# Side-chain changes in a minibinder against a Frankiaceae MGMT family protein

An arginine on a helix of the target, an MGMT family protein from Frankiaceae, meets both acidic and nonpolar side chains of a 63-residue minibinder. All structures and binding outcomes here come from computational prediction, not from measurement.

Target sequence: MRIRTGTRIRLGGDEPSPHAAEVLAAVARIPTGKVMTYGDVAEYVGAGTGRTVGAALSRYADDDLPWHRVIRSTGEPNPAAPAEALRRLAAERTPLSA

Starting binder sequence: MRVEFSEEARLRAAGELVEDLILDEYGDVATFRRARARGDLPPVVRNALRGYARFERRYRRRR

A model of the two together, with the target as the first chain:
């Protein structure tokens, strides 16, 4: 079977919803050295909750999205990858405490 | 370990995020101000401004 036909593969079969896309776009704009909480992001986009923001990041964030700049309201990093988040935050000179 | 932050710091971050969005959408602040004066803002910009306004009101209430 020759695929010169280039059978069009639907790579975007798992495309983000409008809400998730807005979350990803907002997170991409968080400046280096700054943070927002999951609830802050939801408030900024005008929809959803901290939980839906977390779901969007978990499902769609890649290595280039600054997902580490989104934190819990307690100041704790992303619970899915706390050590990596803290390393990235420290490299960006984000204020941290024990 | 955790991030040290305040409501004021988060308000500044939201403001920078909004400013970055405005510059991307309009190129400069003057163009944005004209669009705002006409009431002609896309939803992404309106929602961002509302979110920032909510943060700002919360900060002022503590005063």
């Amino acid at each position: 079977m020759r695929i010169r036909t280039g059978t069009r593969i639907r790579l975007g079969g798992d495309e983000p919803s409008p809400h998730a896309a807005e979350v990803l776009a907002a997170v991409a704009r968080i400046p280096t050295g700054k943070v927002m909480t999951y609830g802050d992001v939801a408030e900024y986009v005008g929809a959803g909750t901290g939980r839906t923001v977390g779901a969007a990041l978990s499902r769609y964030a890649d290595d280039d999205l600054p997902w580490h700049r989104v934190i819990r309201s307690t100041g704790e990093p992303n619970p899915a990858a706390p050590a990596e988040a803290l390393r990235r935050l420290a490299a960006e000179r984000t204020p941290l405490s024990a | 370990m955790r991030v040290e932050f305040s409501e004021e710091a988060r308000l500044r971050a939201a403001g920078e995020l909004v400013e970055d969005l405005i510059l991307d959408e309009y190129g400069d602040v003057a163009t944005f101000r004209r669009a705002r004066a006409r009431g002609d803002l896309p939803p992404v910009v309106r929602n961002a401004l509302r979110g920032y306004a909510r943060f700002e009101r919360r900060y002022r209430r503590r005063r």

That arginine, Arg29, forms salt bridges with Asp20 and Asp24 of the binder's first helix and packs against Leu17 and Leu21. The binder's third helix lies by target Asp40 and Glu43, while its N-terminal loop runs alongside the target loops containing Gly75 and Pro95. Each mutant is made from, and compared with, the parent sequence, meaning the best design up to that point.

## R54Y

Arg54, in the binder's third helix, hydrogen-bonds to the backbone of target Glu43. Per the model, R54Y probably impairs recognition of the target, and the parent sequence is kept. The mutant has no reliable pose. Tyrosine may lack the reach and flexibility to replace arginine's hydrogen bond, and it removes a positive charge near an acidic patch.

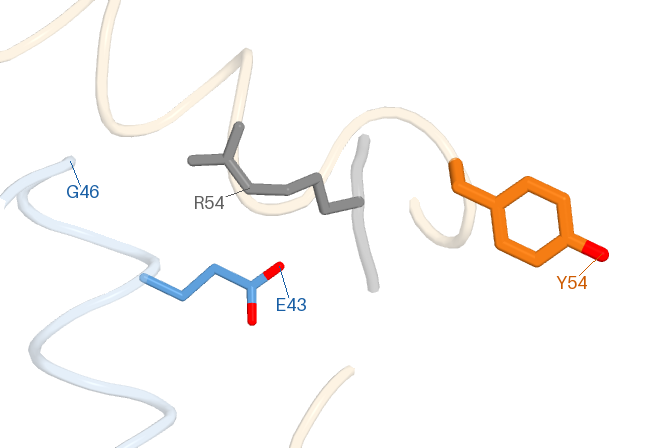
R54Y, overlaid on the parent's pose near target Glu43 and Gly46, with the old side chain gray, the new one orange and target residues blue. The close-ups each come from a single predicted structure, whose polar contacts are dashed; a bond that most other predictions lack is treated as absent in the text.

## L21R

Binder Leu21 packs against target Arg29. In the L21R variant, predicted recognition is poorer, so leucine stays. The model cannot place this mutant with confidence. A plausible cause is that a positive charge next to Arg29 replaces nonpolar packing with repulsion.

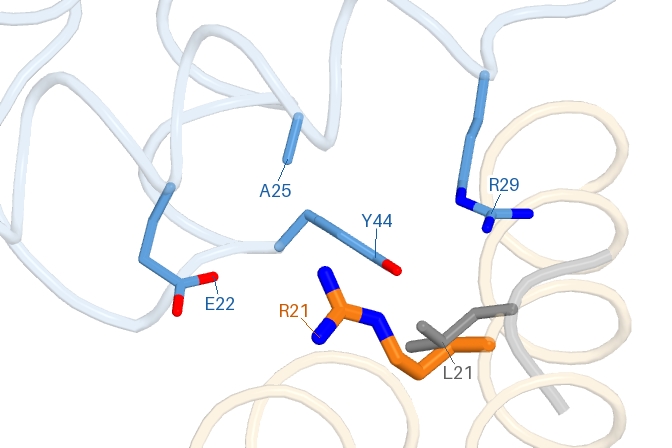
L21R with target Glu22, Ala25, Arg29 and Tyr44.

## F5Y

Phe5, in the binder's N-terminal loop, rests on target Thr37, Ile71 and Gly75. For the F5Y variant, the computed strength of binding persists at about the same level, and the change is not adopted. Tyr5 instead packs on target Lys34 and Val35 and hydrogen-bonds to the Gly33 backbone. This even exchange suggests that the ring has no strongly preferred seat.

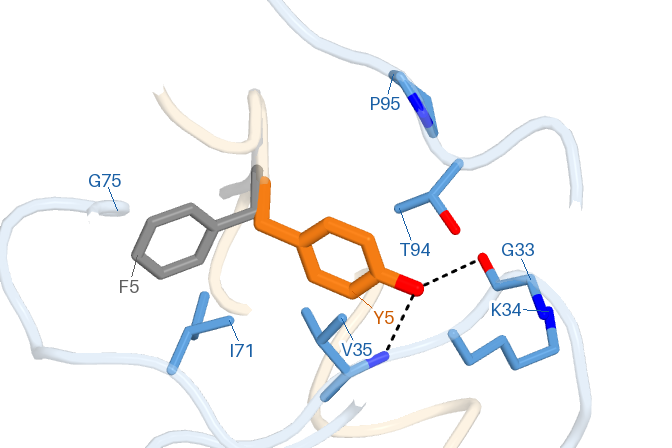
F5Y with target Gly33, Lys34, Val35, Ile71 and Gly75.

## L21Y

This change puts an aromatic ring where binder Leu21 meets target Arg29. Per the model, L21Y probably weakens recognition, and the parent sequence stands. No dependable pose emerges. Since neutral tyrosine and charged arginine both fare worse, charge alone cannot be the explanation; the position may need a compact, nonpolar side chain.

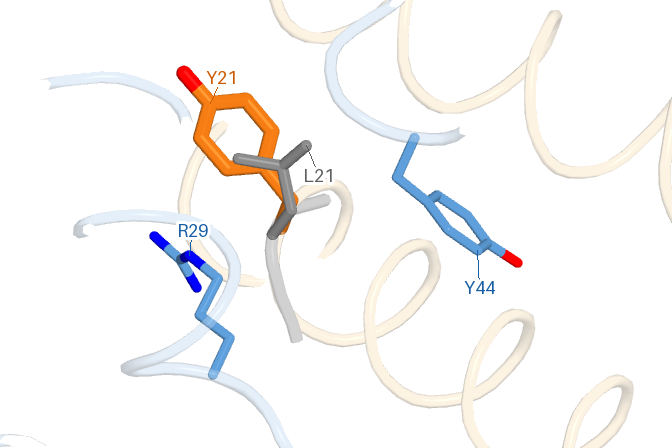
L21Y with target Arg29 and Tyr44.

## E16R

Glu16, in the binder's first helix, packs on target Pro31 and forms a salt bridge with Lys34. In the E16R variant, modelled recognition is poorer, and glutamate is retained. The mutant's placement is uncertain, but reversing the charge would be expected to break the salt bridge and repel Lys34.

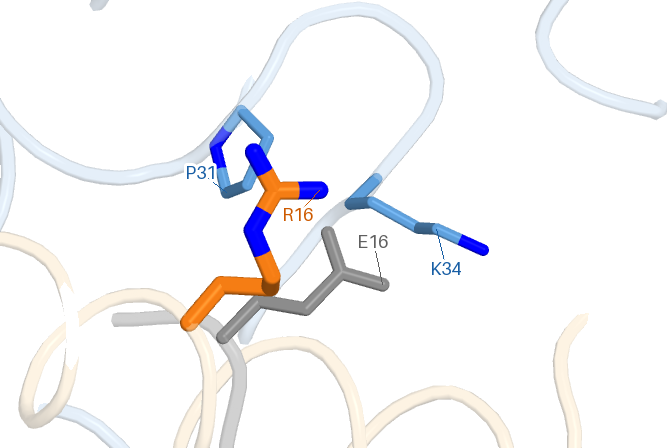
E16R with target Pro31 and Lys34.

## R2K

Binder Arg2 hydrogen-bonds to the backbone of target Thr74, packs on Gly75 and pairs its own backbone with that of Ser97. For the R2K variant, predicted binding strength holds roughly steady, leaving the parent sequence in place. Lys2 loses the Thr74 bond, keeps the Gly75 and Ser97 contacts and adds packing on Glu76. The Thr74 bond thus appears dispensable when another long, basic residue fills the position.

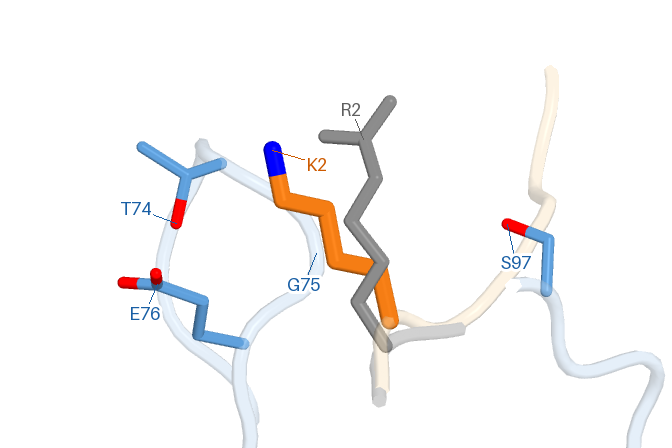
R2K with target Thr74, Gly75, Glu76 and Ser97.

## N47K

Asn47, in the binder's third helix, makes no consistent contact with the target. Per the model, N47K probably enhances recognition, and the mutant becomes the parent sequence. Lys47 forms a salt bridge with target Glu22, while binder Leu17 loses contact with target Ile30. The longer, positive side chain may help by reaching an acid that asparagine leaves unpaired.

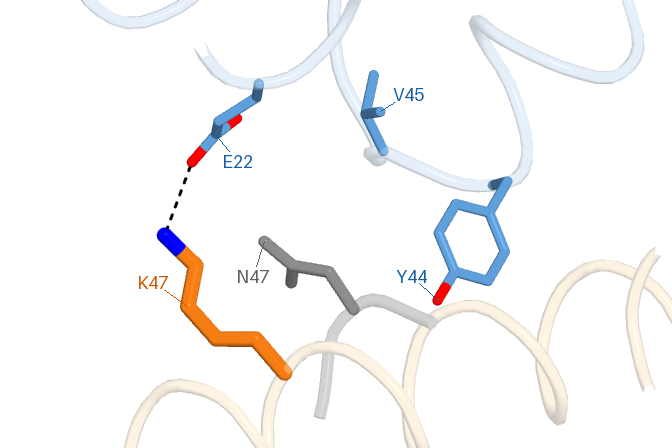
N47K with target Glu22, Tyr44 and Val45.

## R2Q and L17Y

Binder Arg2 contacts target Thr74, Gly75 and Ser97, and binder Leu17 packs among target Ala26, Arg29 and Tyr44. In the variant combining R2Q and L17Y, predicted recognition is far poorer, and neither change is kept. The model finds no trustworthy pose. Tyrosine may crowd the space around position 17, or the lost charge at position 2 may matter; this mutant cannot separate the two.

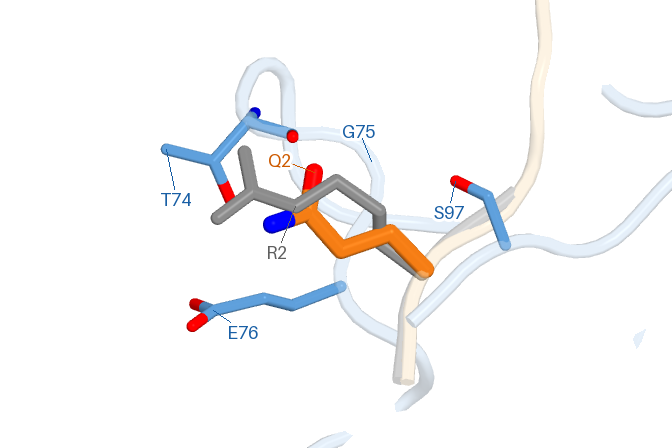
R2Q, from the double mutant, with target Thr74, Gly75, Glu76 and Ser97.

## F55L

In the current parent sequence, Phe55 of the third helix packs only on target Asp40. For the F55L variant, the computed strength of binding grows, and the change is carried forward. Leu55 packs on target Asp40, Glu43 and Tyr44. Binder Arg10 gains packing on Asp40 and binder Ala14 on Met36, although binder Glu4 loses contact with Ser97. The smaller, branched side chain probably lets the helices settle better against the target.

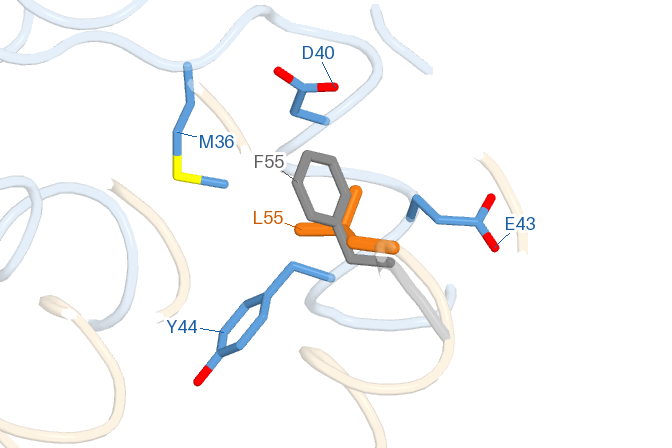
F55L with target Met36, Asp40, Glu43 and Tyr44.

## L17M

Binder Leu17 sits against target Ala26, Arg29 and Tyr44. Per the model, L17M probably leaves recognition intact, and the parent sequence keeps leucine. Met17 preserves those contacts and reaches target Ile30 and Met36, while binder Glu4 regains Ser97. The site seems to accept a flexible nonpolar chain, but the extra contacts bring no clear benefit.

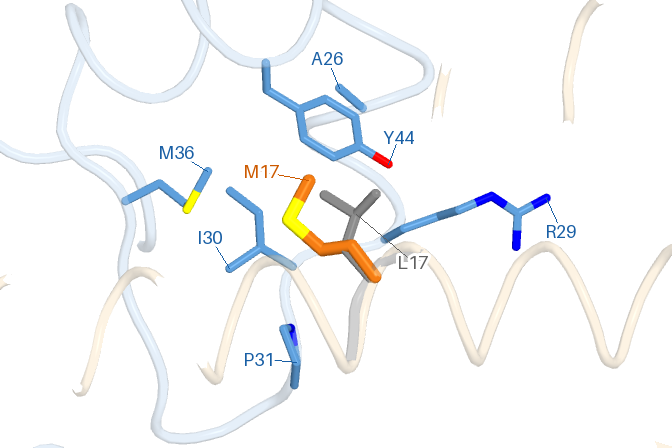
L17M with target Ala26, Arg29, Ile30, Met36 and Tyr44.

## A48E

Ala48, in the binder's third helix, only grazes target Tyr44. In the A48E variant, modelled recognition is much poorer, so alanine stays. Glu48 forms a salt bridge with target Arg29 and both hydrogen-bonds to and packs on Tyr44. The first helix also shifts its contacts: Ala14 trades target Met36 for Tyr44, Leu17 gains Ile30 and a backbone hydrogen bond to Arg29, and Glu16 loses packing on Lys34.

These largely favorable-looking contacts do not explain the decline. Fitting a larger, charged group into a tight space may cost more than its bonds return.

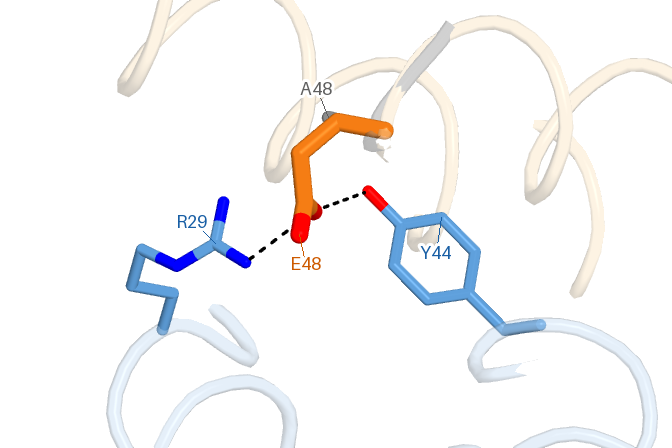
A48E with target Arg29 and Tyr44.

## K47N

Binder Lys47 pairs with target Glu22, and this change restores the original asparagine. For the K47N variant, predicted binding strength is about the same, and the parent sequence retains lysine. Asn47 again has no steady partner. With Leu55 present, the salt bridge appears to add little, so the earlier gain from lysine may depend on context or be less secure than it seemed.

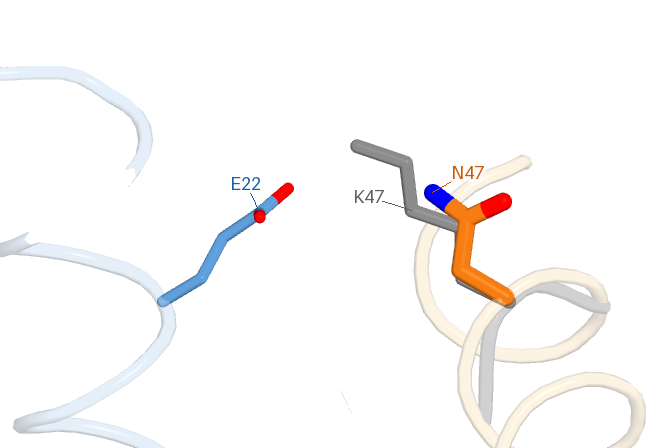
K47N with target Glu22.

## E4M and D20I

Binder Glu4 packs on target Pro95 and shares a backbone hydrogen bond with it, while binder Asp20 forms a salt bridge with Arg29. Per the model, E4M and D20I together probably impair recognition, and both are dropped. Met4 keeps the Pro95 contacts and adds target Leu96 and Ser97, whereas Ile20 merely packs on Arg29. Binder Arg2 and Glu16 lose packing on Glu76 and Lys34, respectively. The missing salt bridge is a plausible cause, though neither change is tested alone.

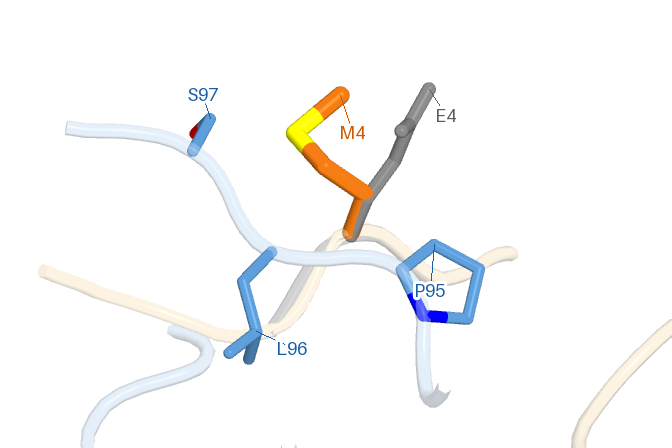
E4M, from the double mutant, with target Pro95, Leu96 and Ser97.

## G51A

Gly51, in the binder's third helix, lightly brushes target Glu43 and Tyr44. In the G51A variant, predicted recognition is far poorer, and glycine is retained. Ala51 packs on Tyr44 and binder Arg54 gains a salt bridge with Glu43, but binder Leu55, Ala14 and Arg2 lose packing on Asp40, Met36 and Glu76, respectively. Alanine normally suits helices better than glycine, yet here even a methyl group may wedge the helix away from the target.

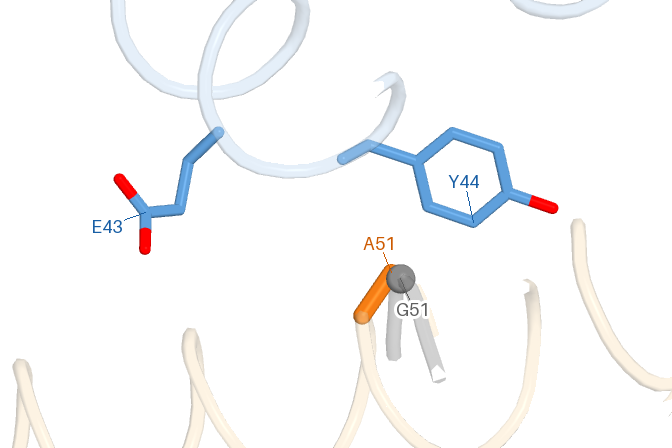
G51A with target Glu43 and Tyr44.

## F5S

Binder Phe5 now lies on target Ile71, Thr74 and Gly75. For the F5S variant, the computed strength of binding grows, and this mutant becomes the parent sequence. Ser5 makes only glancing contact with target Val35 and Ile71. Neighboring Glu4 gains a hydrogen bond and packing with target Ser97, and binder Arg10 shifts its packing from Asp40 to Met36. Binder Arg2 loses Glu76, and Leu55 loses Tyr44. Since tyrosine offers no advantage here either, removing the ring may let the loop lie more comfortably.

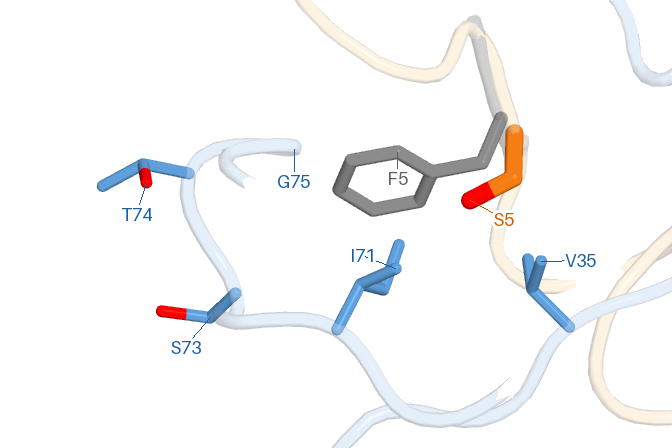
F5S with target Val35, Ile71, Ser73, Thr74 and Gly75.

## E4R and Y59W

Binder Glu4 packs on and hydrogen-bonds to both target Pro95 and Ser97, while Tyr59 of the third helix hydrogen-bonds to target Asp40. Per the model, E4R and Y59W together probably enhance recognition, and both are carried forward. Arg4 keeps only the Pro95 packing and backbone bond, and Trp59 has no lasting target contact. Binder Leu55 regains Tyr44, Ala14 loses Met36, and binder Arg12 no longer sits near the like-charged target Lys34. Relief of that repulsion may help, but the contacts give no clear explanation, and neither change can be credited alone.

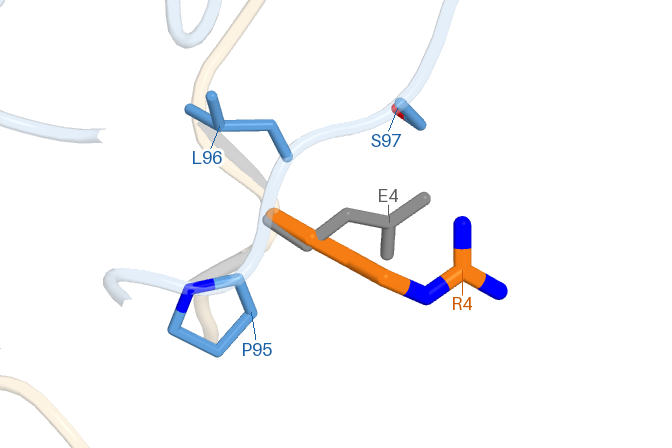
E4R, from the double mutant, with target Pro95, Leu96 and Ser97.

## Resulting design

The best design combines E4R, F5S, N47K, F55L and Y59W. It is predicted to bind far better than the starting sequence, with a confidently modelled interface.

Final binder sequence: MRVRSSEEARLRAAGELVEDLILDEYGDVATFRRARARGDLPPVVRKALRGYARLERRWRRRR

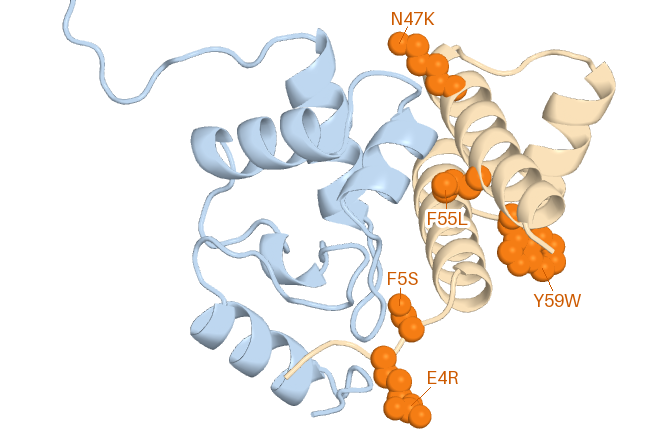
The whole final complex, with the target pale blue, the binder pale orange and side chains that differ from the start as orange spheres.

## What the target wants from a binder

The predictions favor a first helix that complements the target's basic residues. Glu16 pairs with target Lys34, Asp20 and Asp24 pair with Arg29, and aliphatic side chains pack alongside: leucine or methionine at position 17 and leucine at 21. Toward the target's acidic side they favor basic residues, with Arg10 and Arg58 at Asp40 and Arg54 at the backbone of Glu43 and Tyr44. Lys47 reaches Glu22 but appears optional.

Near target Tyr44, the modelled preference is for little bulk on the third helix: alanine at 48, glycine at 51 and leucine over phenylalanine at 55. The N-terminal loop holds through backbone hydrogen bonds to target Gly75, Pro95 and Ser97, with Met1 and Val3 supplying nonpolar packing. Arginine or lysine serves at position 2, and serine is favored over a ring at 5. Arg4 and Trp59 are supported only as a pair.

The predictions argue against arginine at 16 or 21, tyrosine at 21 or 54, and the larger side chains tried at 48 and 51, even where these add attractive-looking contacts.